Interviewer: The target is an RNase H type-1 domain-containing protein from Arabidopsis, with this sequence: MPSKAGWVIRDESGQFVSAGQATGNHTSNALESEFQALLIAMQSCWSHGHRKIWFEGDNREVMEILNRRKSRFDIFNWIRDVQAWKQRFQECRFTWINRKQNKPADILAKSHLPQNEQFKFYDYIPIVISSALQLENS

The starting minibinder is: SRRLIIEIAPGGWRIIVELPDDPAEAERQRLQSEFNDEVKREQGALAFLLVVSLLGADEFDRRFEAWLAARQ

A model of the two together, with the target as the first chain:
């Protein structure tokens, strides 16, 4: 199963900071894909100097696993790697949010990224999500 | 110290960051972008996150610190 990642970064006031998308390695299932996407996003944040961060996602099972309310043996290596990177951040928390409020990141994660690109970073609002961001401001 | 949160992330992730208030830390973040661009030029842009992953957090930071020192 092809794996895609997308993220939108905002400051504490809600202003757009940056965004990214990536294509990861094939995974065996959707849950592995979610954890791979998170790991890619964490590494991107670290490399850009962010050390105090909140990760928010709309997958309840992922959040239960990340907050240690559920165990899954089949993705142990992914969980271990995410926790190792979490330990490096000065602050790092995982919080569930509902899908209806996730439109910009959902659109970006599903947006096309050519096969010859592993990732793309945006220090401006990508066109594909500009309408969704405007609706949040209305 | 509440923050306004705008929630976004199906299959992707919403990320809230605390930006530095200190001008010296803000400048350091700007220099991080310059260092990252140099790594992309030397290793290939497609390999950047692989380089970060292979080095790990501490060694990636050590290389940035060395690069900063060389610029004086």
């Amino acid at each position: 199963m092809p794996s895609k990642a997308g993220w939108v970064i905002r400051d504490e006031s809600g202003q757009f900071v940056s965004a990214g998308q990536a294509t990861g390695n094939h995974t065996s299932n959707a849950l592995e894909s979610e954890f791979q996407a998170l790991l890619i996003a964490m590494q991107s944040c670290w490399s850009h100097g962010h050390r105090k961060i909140w990760f928010e996602g709309d997958n309840r099972e992922v959040m239960e696993i990340l907050n240690r309310r559920k165990s899954r043996f089949d993705i142990f290596n992914w969980i271990r790697d995410v926790q190792a990177w979490k330990q490096r951040f000065q602050e790092c928390r995982f919080t569930w949010i509902n899908r209806k409020q996730n439109k910009p990141a959902d659109i970006l994660a599903k947006s096309h990224l050519p096969q010859n690109e592993q990732f793309k970073f945006y220090d401006y609002i990508p066109i594909v999500i500009s309408s969704a961001l405007q609706l949040e401001n209305s | 110290s509440r923050r306004l949160i705008i929630e976004i992330a199906p299959g992707g992730w919403r990320i809230i960051v605390e930006l530095p208030d200190d001008p010296a830390e803000a400048e350091r973040q700007r220099l991080q972008s310059e260092f990252n661009d140099e790594v992309k030029r030397e290793q290939g842009a497609l390999a950047f996150l692989l380089v970060v992953s292979l080095l790990g957090a501490d060694e990636f930071d050590r290389r940035f610190e060395a690069w900063l020192a060389a610029r004086q």

Designer: Every structure and binding outcome here is predicted by computation rather than measured.

Interviewer: Should A57K be considered a predicted gain-of-binding variant?

Designer: No, it is predicted to lose binding. The binder's Ala57 nestles against the target's Trp46, Trp85 and Arg88, with a backbone hydrogen bond to Trp46. Lysine keeps only the Trp46 packing, probably being too long and positive for this spot. The starting design remains the incumbent.

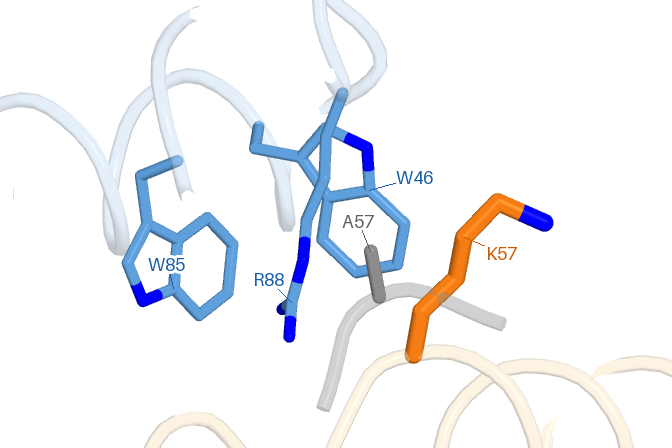
A57K beside the target's Trp46, Trp85 and Arg88, with the old side chain gray, the new one orange and target residues blue. These views use one predicted model apiece and draw its polar contacts as dashes; some don't hold up in repeat predictions, and the text doesn't count them.

Interviewer: Choose one predicted label for E7Y/E18P: beneficial, detrimental or neutral.

Designer: Detrimental, so it is dropped. Tyr7 reaches the target's Met1, but Pro18 forfeits glutamate's salt bridge and backbone bond with the target's Lys52. Proline has neither a charge nor an amide hydrogen, which may explain the loss.

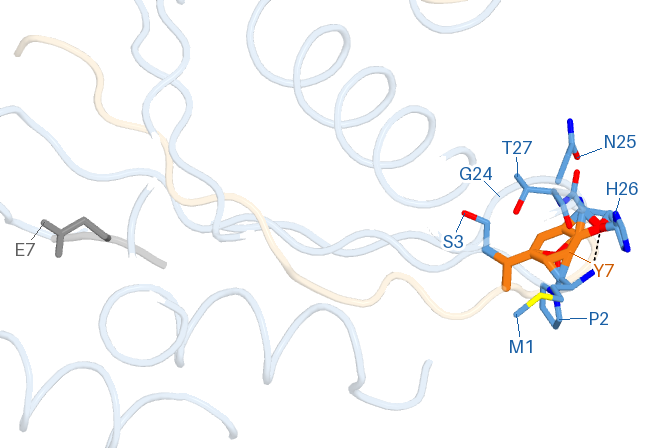
E7Y near the target's Met1, Pro2 and Ser3, with the old binder overlaid on the new pose.

Interviewer: Does V17L damage the modelled interface?

Designer: Yes, predicted binding suffers, and valine stays. Leucine touches the same target residues, Ile9, His50 and Ile53, so local contacts don't explain it. Valine's greater preference for strands may matter.

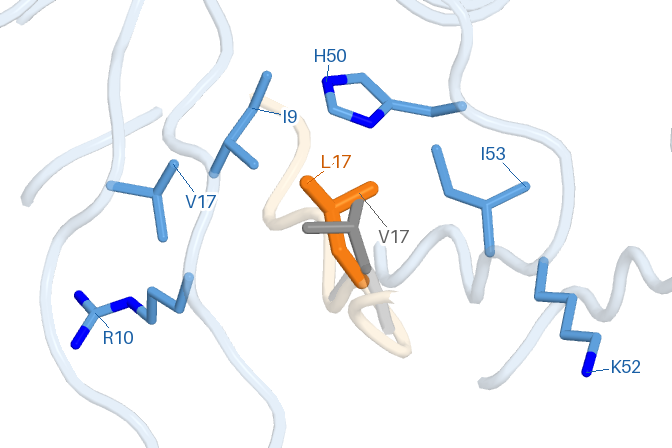
V17L among the target's Ile9, His50 and Ile53.

Interviewer: Is P10Y/W13G/E18P expected to disrupt association with the target?

Designer: Yes, severely, and it is discarded. No reliable pose emerges. The binder's Trp13 normally rests on the target's Ala37, Leu38, Phe55 and Met63. Glycine would leave that hydrophobic site empty and loosen the strand, though the other replacements may share the blame.

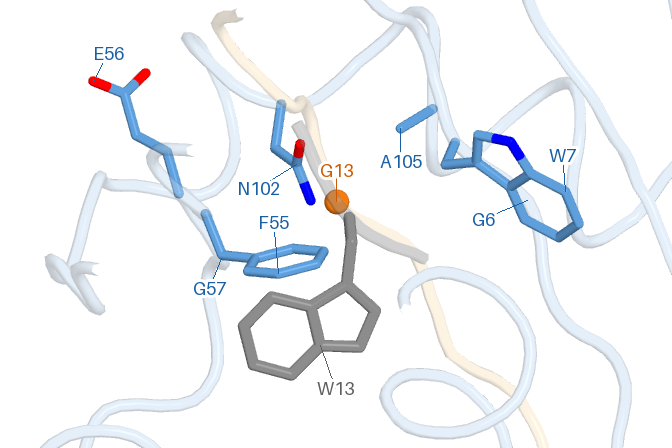
W13G near the target's Gly6, Phe55, Glu56 and Gly57.

Interviewer: Is A9L/P10G/I15V predicted to strengthen or weaken binding?

Designer: Neither, so the incumbent stands. Leu9 adds a backbone bond to the target's Lys4, and Gly10 only grazes the surface. The smaller Val15 keeps its strand pairing but loses the target's Trp7 and Cys45, so gains and losses may cancel.

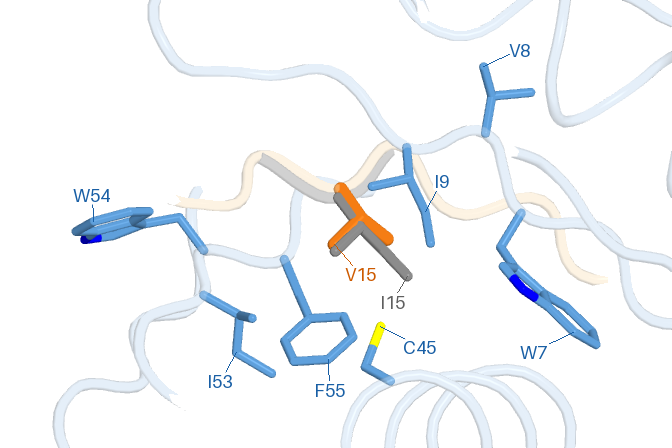
I15V beside the target's Trp7, Ile9, Cys45 and Phe55.

Interviewer: Tell me whether E18D/D58E gains or loses predicted affinity.

Designer: It loses predicted affinity and is set aside. Glu58 preserves the salt bridge to the target's Arg88, but Asp18 no longer makes one with the target's Lys52. Its shorter reach is a plausible cause.

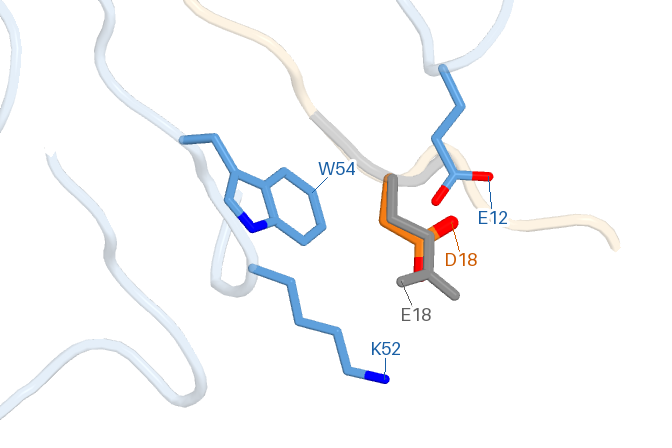
E18D next to the target's Glu12, Lys52 and Trp54.

Interviewer: Would L4H/W13H/L49I count as a gain of binding in the predictions?

Designer: No, predicted binding is neutral, and nothing is kept. Position 4 stays clear of the target. His13 retains the backbone bonds and packs on the target's Ala37 and Leu38, suggesting a smaller ring can serve. Ile49 holds the target's Phe119 but releases Ser44.

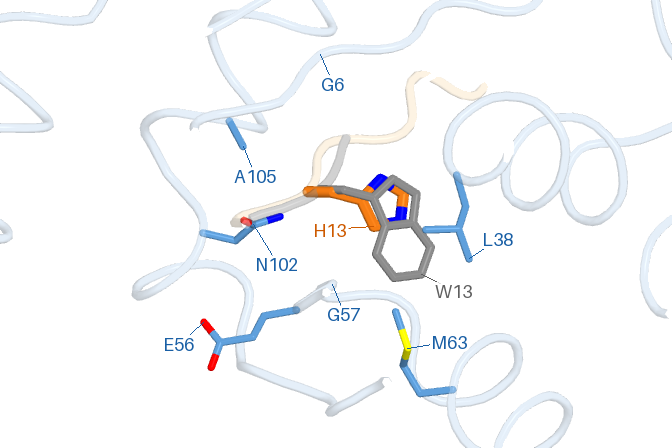
W13H near the target's Gly6, Leu38 and Met63.

Interviewer: Which predicted label fits L4G/I15F/L49F?

Designer: Neutral, leaving the incumbent in place. Gly4 makes no lasting contact. Phe15 additionally reaches the target's Ala41 and Ile53, while Phe49 trades the target's Ser44 for Ile40 and Gln43. Both sites seem to accept larger hydrophobic groups without clear benefit.

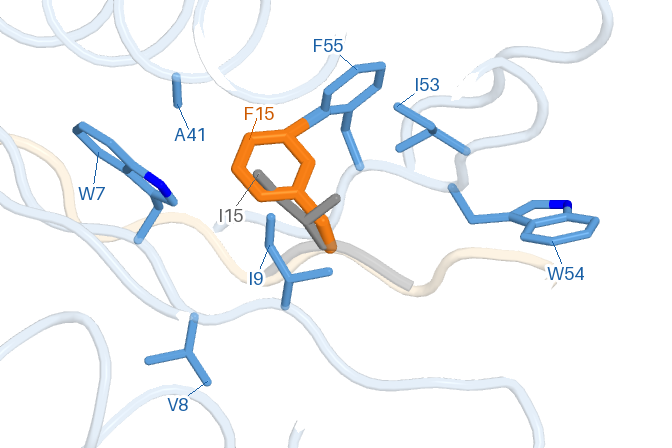
I15F among the target's Trp7, Ile9, Ala41, Ile53 and Phe55.

Interviewer: Can you tell me whether P10G/I16T harms the interface?

Designer: No, it is predicted to benefit binding and becomes the incumbent. Thr16, well suited to strands, stays paired with the target's Trp54 but leaves Arg10. Gly10 hardly touches the target, yet its flexibility may help the binder's Ala9 settle on the target's Met1 and bond with Pro2. Glycine also appeared in a neutral candidate, so the credit is uncertain.

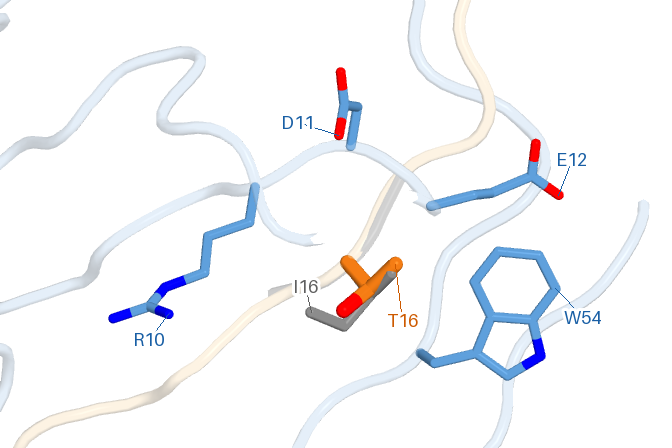
I16T beside the target's Arg10, Glu12 and Trp54.

Interviewer: Does A9P/G12R/L54P disrupt the modelled association?

Designer: Yes, predicted association is disrupted, and it is dropped. Arg12 forms salt bridges with the target's Glu34, Asp58 and Asp106, but lies near its positive Arg99. Pro9 loses the backbone bond to the target's Pro2. Pro54, away from the interface, may distort its binder helix.

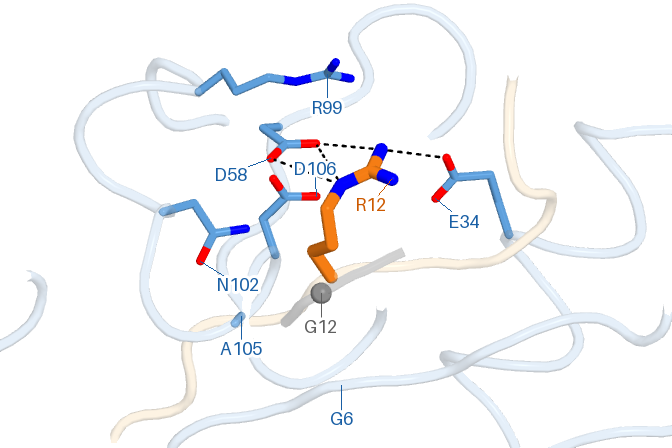
G12R among the target's Glu34, Asp58, Arg99 and Asp106.

Interviewer: Is G12R alone predicted to strengthen or weaken binding?

Designer: To weaken it, so the incumbent holds. Arginine keeps glycine's backbone bond to the target's Asn102 and bridges to Asp106, but again sits near Arg99. The binder's Ala9 also loses the target's Met1 and Pro2. In this setting, the new bridge apparently doesn't cover those costs.

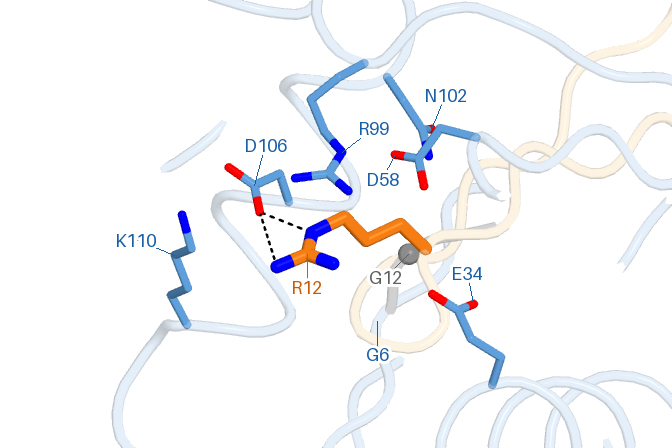
G12R near the target's Arg99, Asn102 and Asp106.

Interviewer: Does G12R/W13F/Q29R gain or lose predicted affinity?

Designer: It gains predicted affinity and takes over as incumbent. Arg12 bridges to the target's Glu34, Asp58 and Asp106. Phe13 packs on the target's Ala37, Leu38, Gly57 and Met63, giving up tryptophan's wider reach. Arg29 hydrogen-bonds to the target's His50 instead of the Gly49 backbone. Since G12R alone fares worse, its companions matter; perhaps the smaller ring lets the strand seat differently.

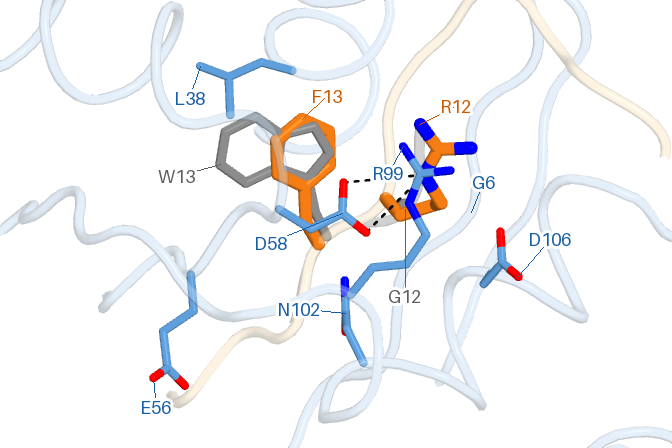
W13F and G12R near the target's Leu38, Asp58, Arg99 and Asp106.

Interviewer: Should Q32W be considered a predicted gain-of-binding variant?

Designer: No, it is expected to lose binding, and glutamine stays. Gln32 lies against the target's Ser47 and His48, whereas tryptophan shifts to Trp46 and Gly49 and bonds to the Ser47 backbone. Its bulk may displace the binder's helices, since Val52 loses its packing and Ala57 its backbone bond to the target's Trp46.

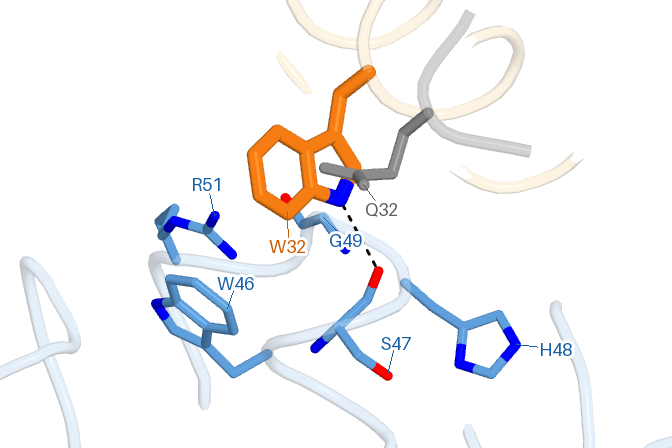
Q32W beside the target's Trp46, Ser47, His48 and Gly49.

Interviewer: Is V52T predicted to be beneficial, detrimental or neutral?

Designer: Strongly detrimental, so it is rejected. The binder's Val52 packs on the target's Gln43 and Ser47. Threonine exchanges Ser47 for Trp85, and the binder's Ala57 again loses its bond to Trp46. The shapes are similar, so burying a hydroxyl in place of a methyl may be the cost.

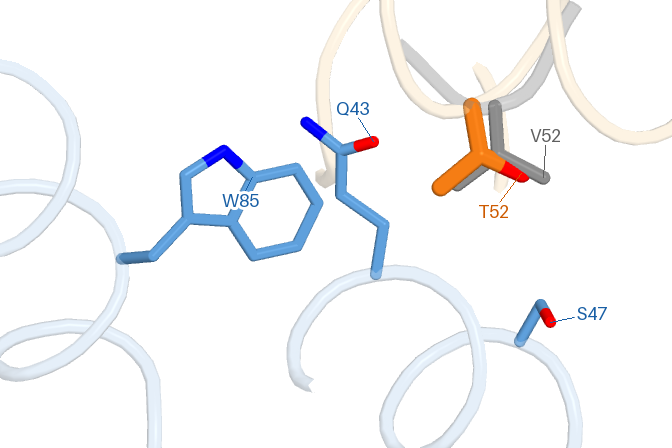
V52T among the target's Gln43, Ser47 and Trp85.

Interviewer: Does A9P/Q32W damage the interface?

Designer: Yes, predicted binding suffers, and neither is kept. Pro9 preserves alanine's contacts with the target's Met1 and Lys4. Trp32 again leans on the target's Trp46 and Gly49 while the binder's Ala57 loses its backbone bond, echoing Q32W alone.

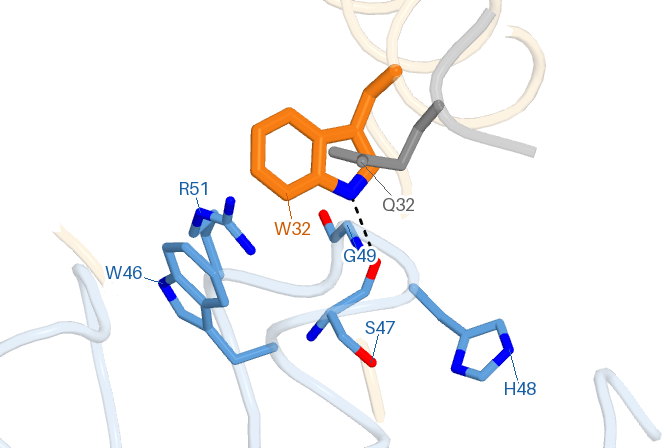
Q32W against the target's Trp46, Ser47 and Gly49.

Interviewer: Does I8E disrupt association with the target?

Designer: No, predicted association is promoted, making this the incumbent. The binder's Ile8 packs on the target's Lys4, Ala109 and Lys110, while glutamate merely brushes Arg99. Contacts don't explain the gain, though a negative charge may suit these positive surroundings.

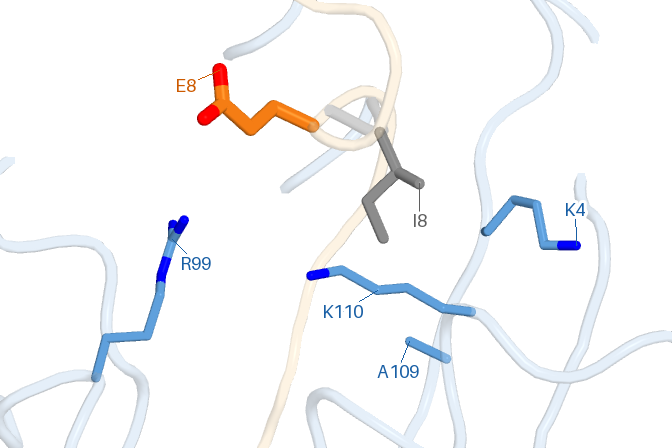
I8E near the target's Lys4, Arg99, Ala109 and Lys110.

Interviewer: Is A9V/R29K predicted to strengthen or weaken binding?

Designer: To weaken it, so it is dropped. Val9 loses the packing on the target's Met1 and the backbone bond to Lys4, although the binder's Gly10 picks up a bond to Lys4. Lys29 touches the target's His50, where arginine now has no steady contact. The binder's Ala57 also loses its bond to Trp46, and either replacement could be responsible.

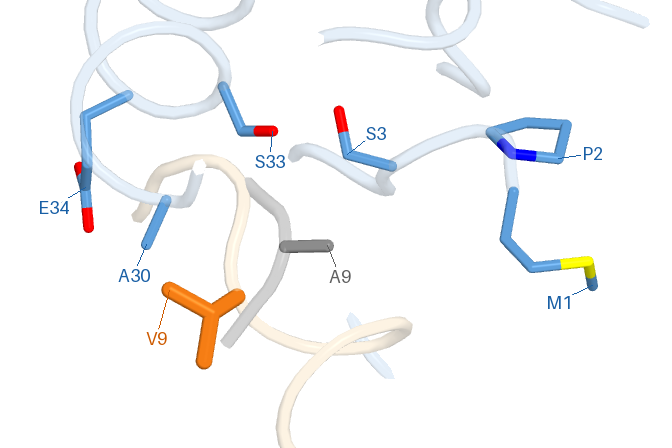
A9V near the target's Met1, Pro2 and Ser3.

Interviewer: Which design comes out best overall?

Designer: The one carrying I8E/P10G/G12R/W13F/I16T/Q29R, predicted to bind far better than the start, with a confidently modelled interface: SRRLIIEEAGGRFRITVELPDDPAEAERRRLQSEFNDEVKREQGALAFLLVVSLLGADEFDRRFEAWLAARQ

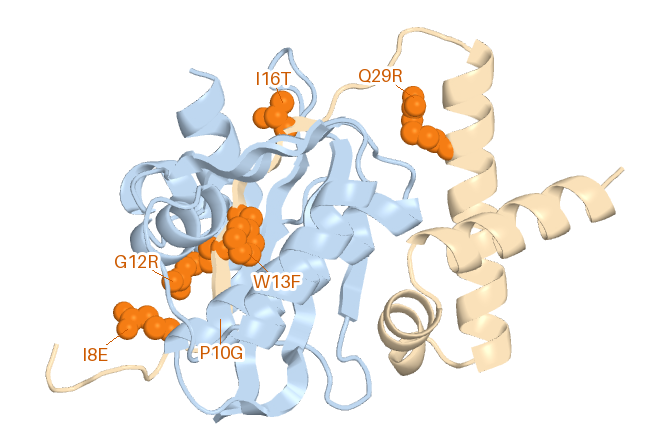
The final complex, with the target pale blue, the binder pale orange and side chains that differ from the start as orange spheres.

Interviewer: What does this target want from a binder?

Designer: The predictions favor a binder strand, roughly positions 11 to 18, that pairs through its backbone with target strands on both sides. It carries a ring at 13, a hydrophobic residue at 15, threonine at 16, valine at 17 and a glutamate at 18 that reaches the target's Lys52. Arg12 suits the target's acidic patch, but pays off only alongside Phe13 and Arg29. Just before the strand, the favored residues are Glu8, Ala9 and Gly10.

The binder's helices grip the region around the target's Trp46 and Ser47. There the predictions favor Gln32, nonpolar Val52 and small Ala57, with the binder's Asp58 and Asp61 meeting the target's Arg88 and Arg51. They disfavor bulk at 32 or 57, a hydroxyl at 52 and, less certainly, glycine at 13 or proline or aspartate at 18. Extra contacts alone do not ensure better predicted binding.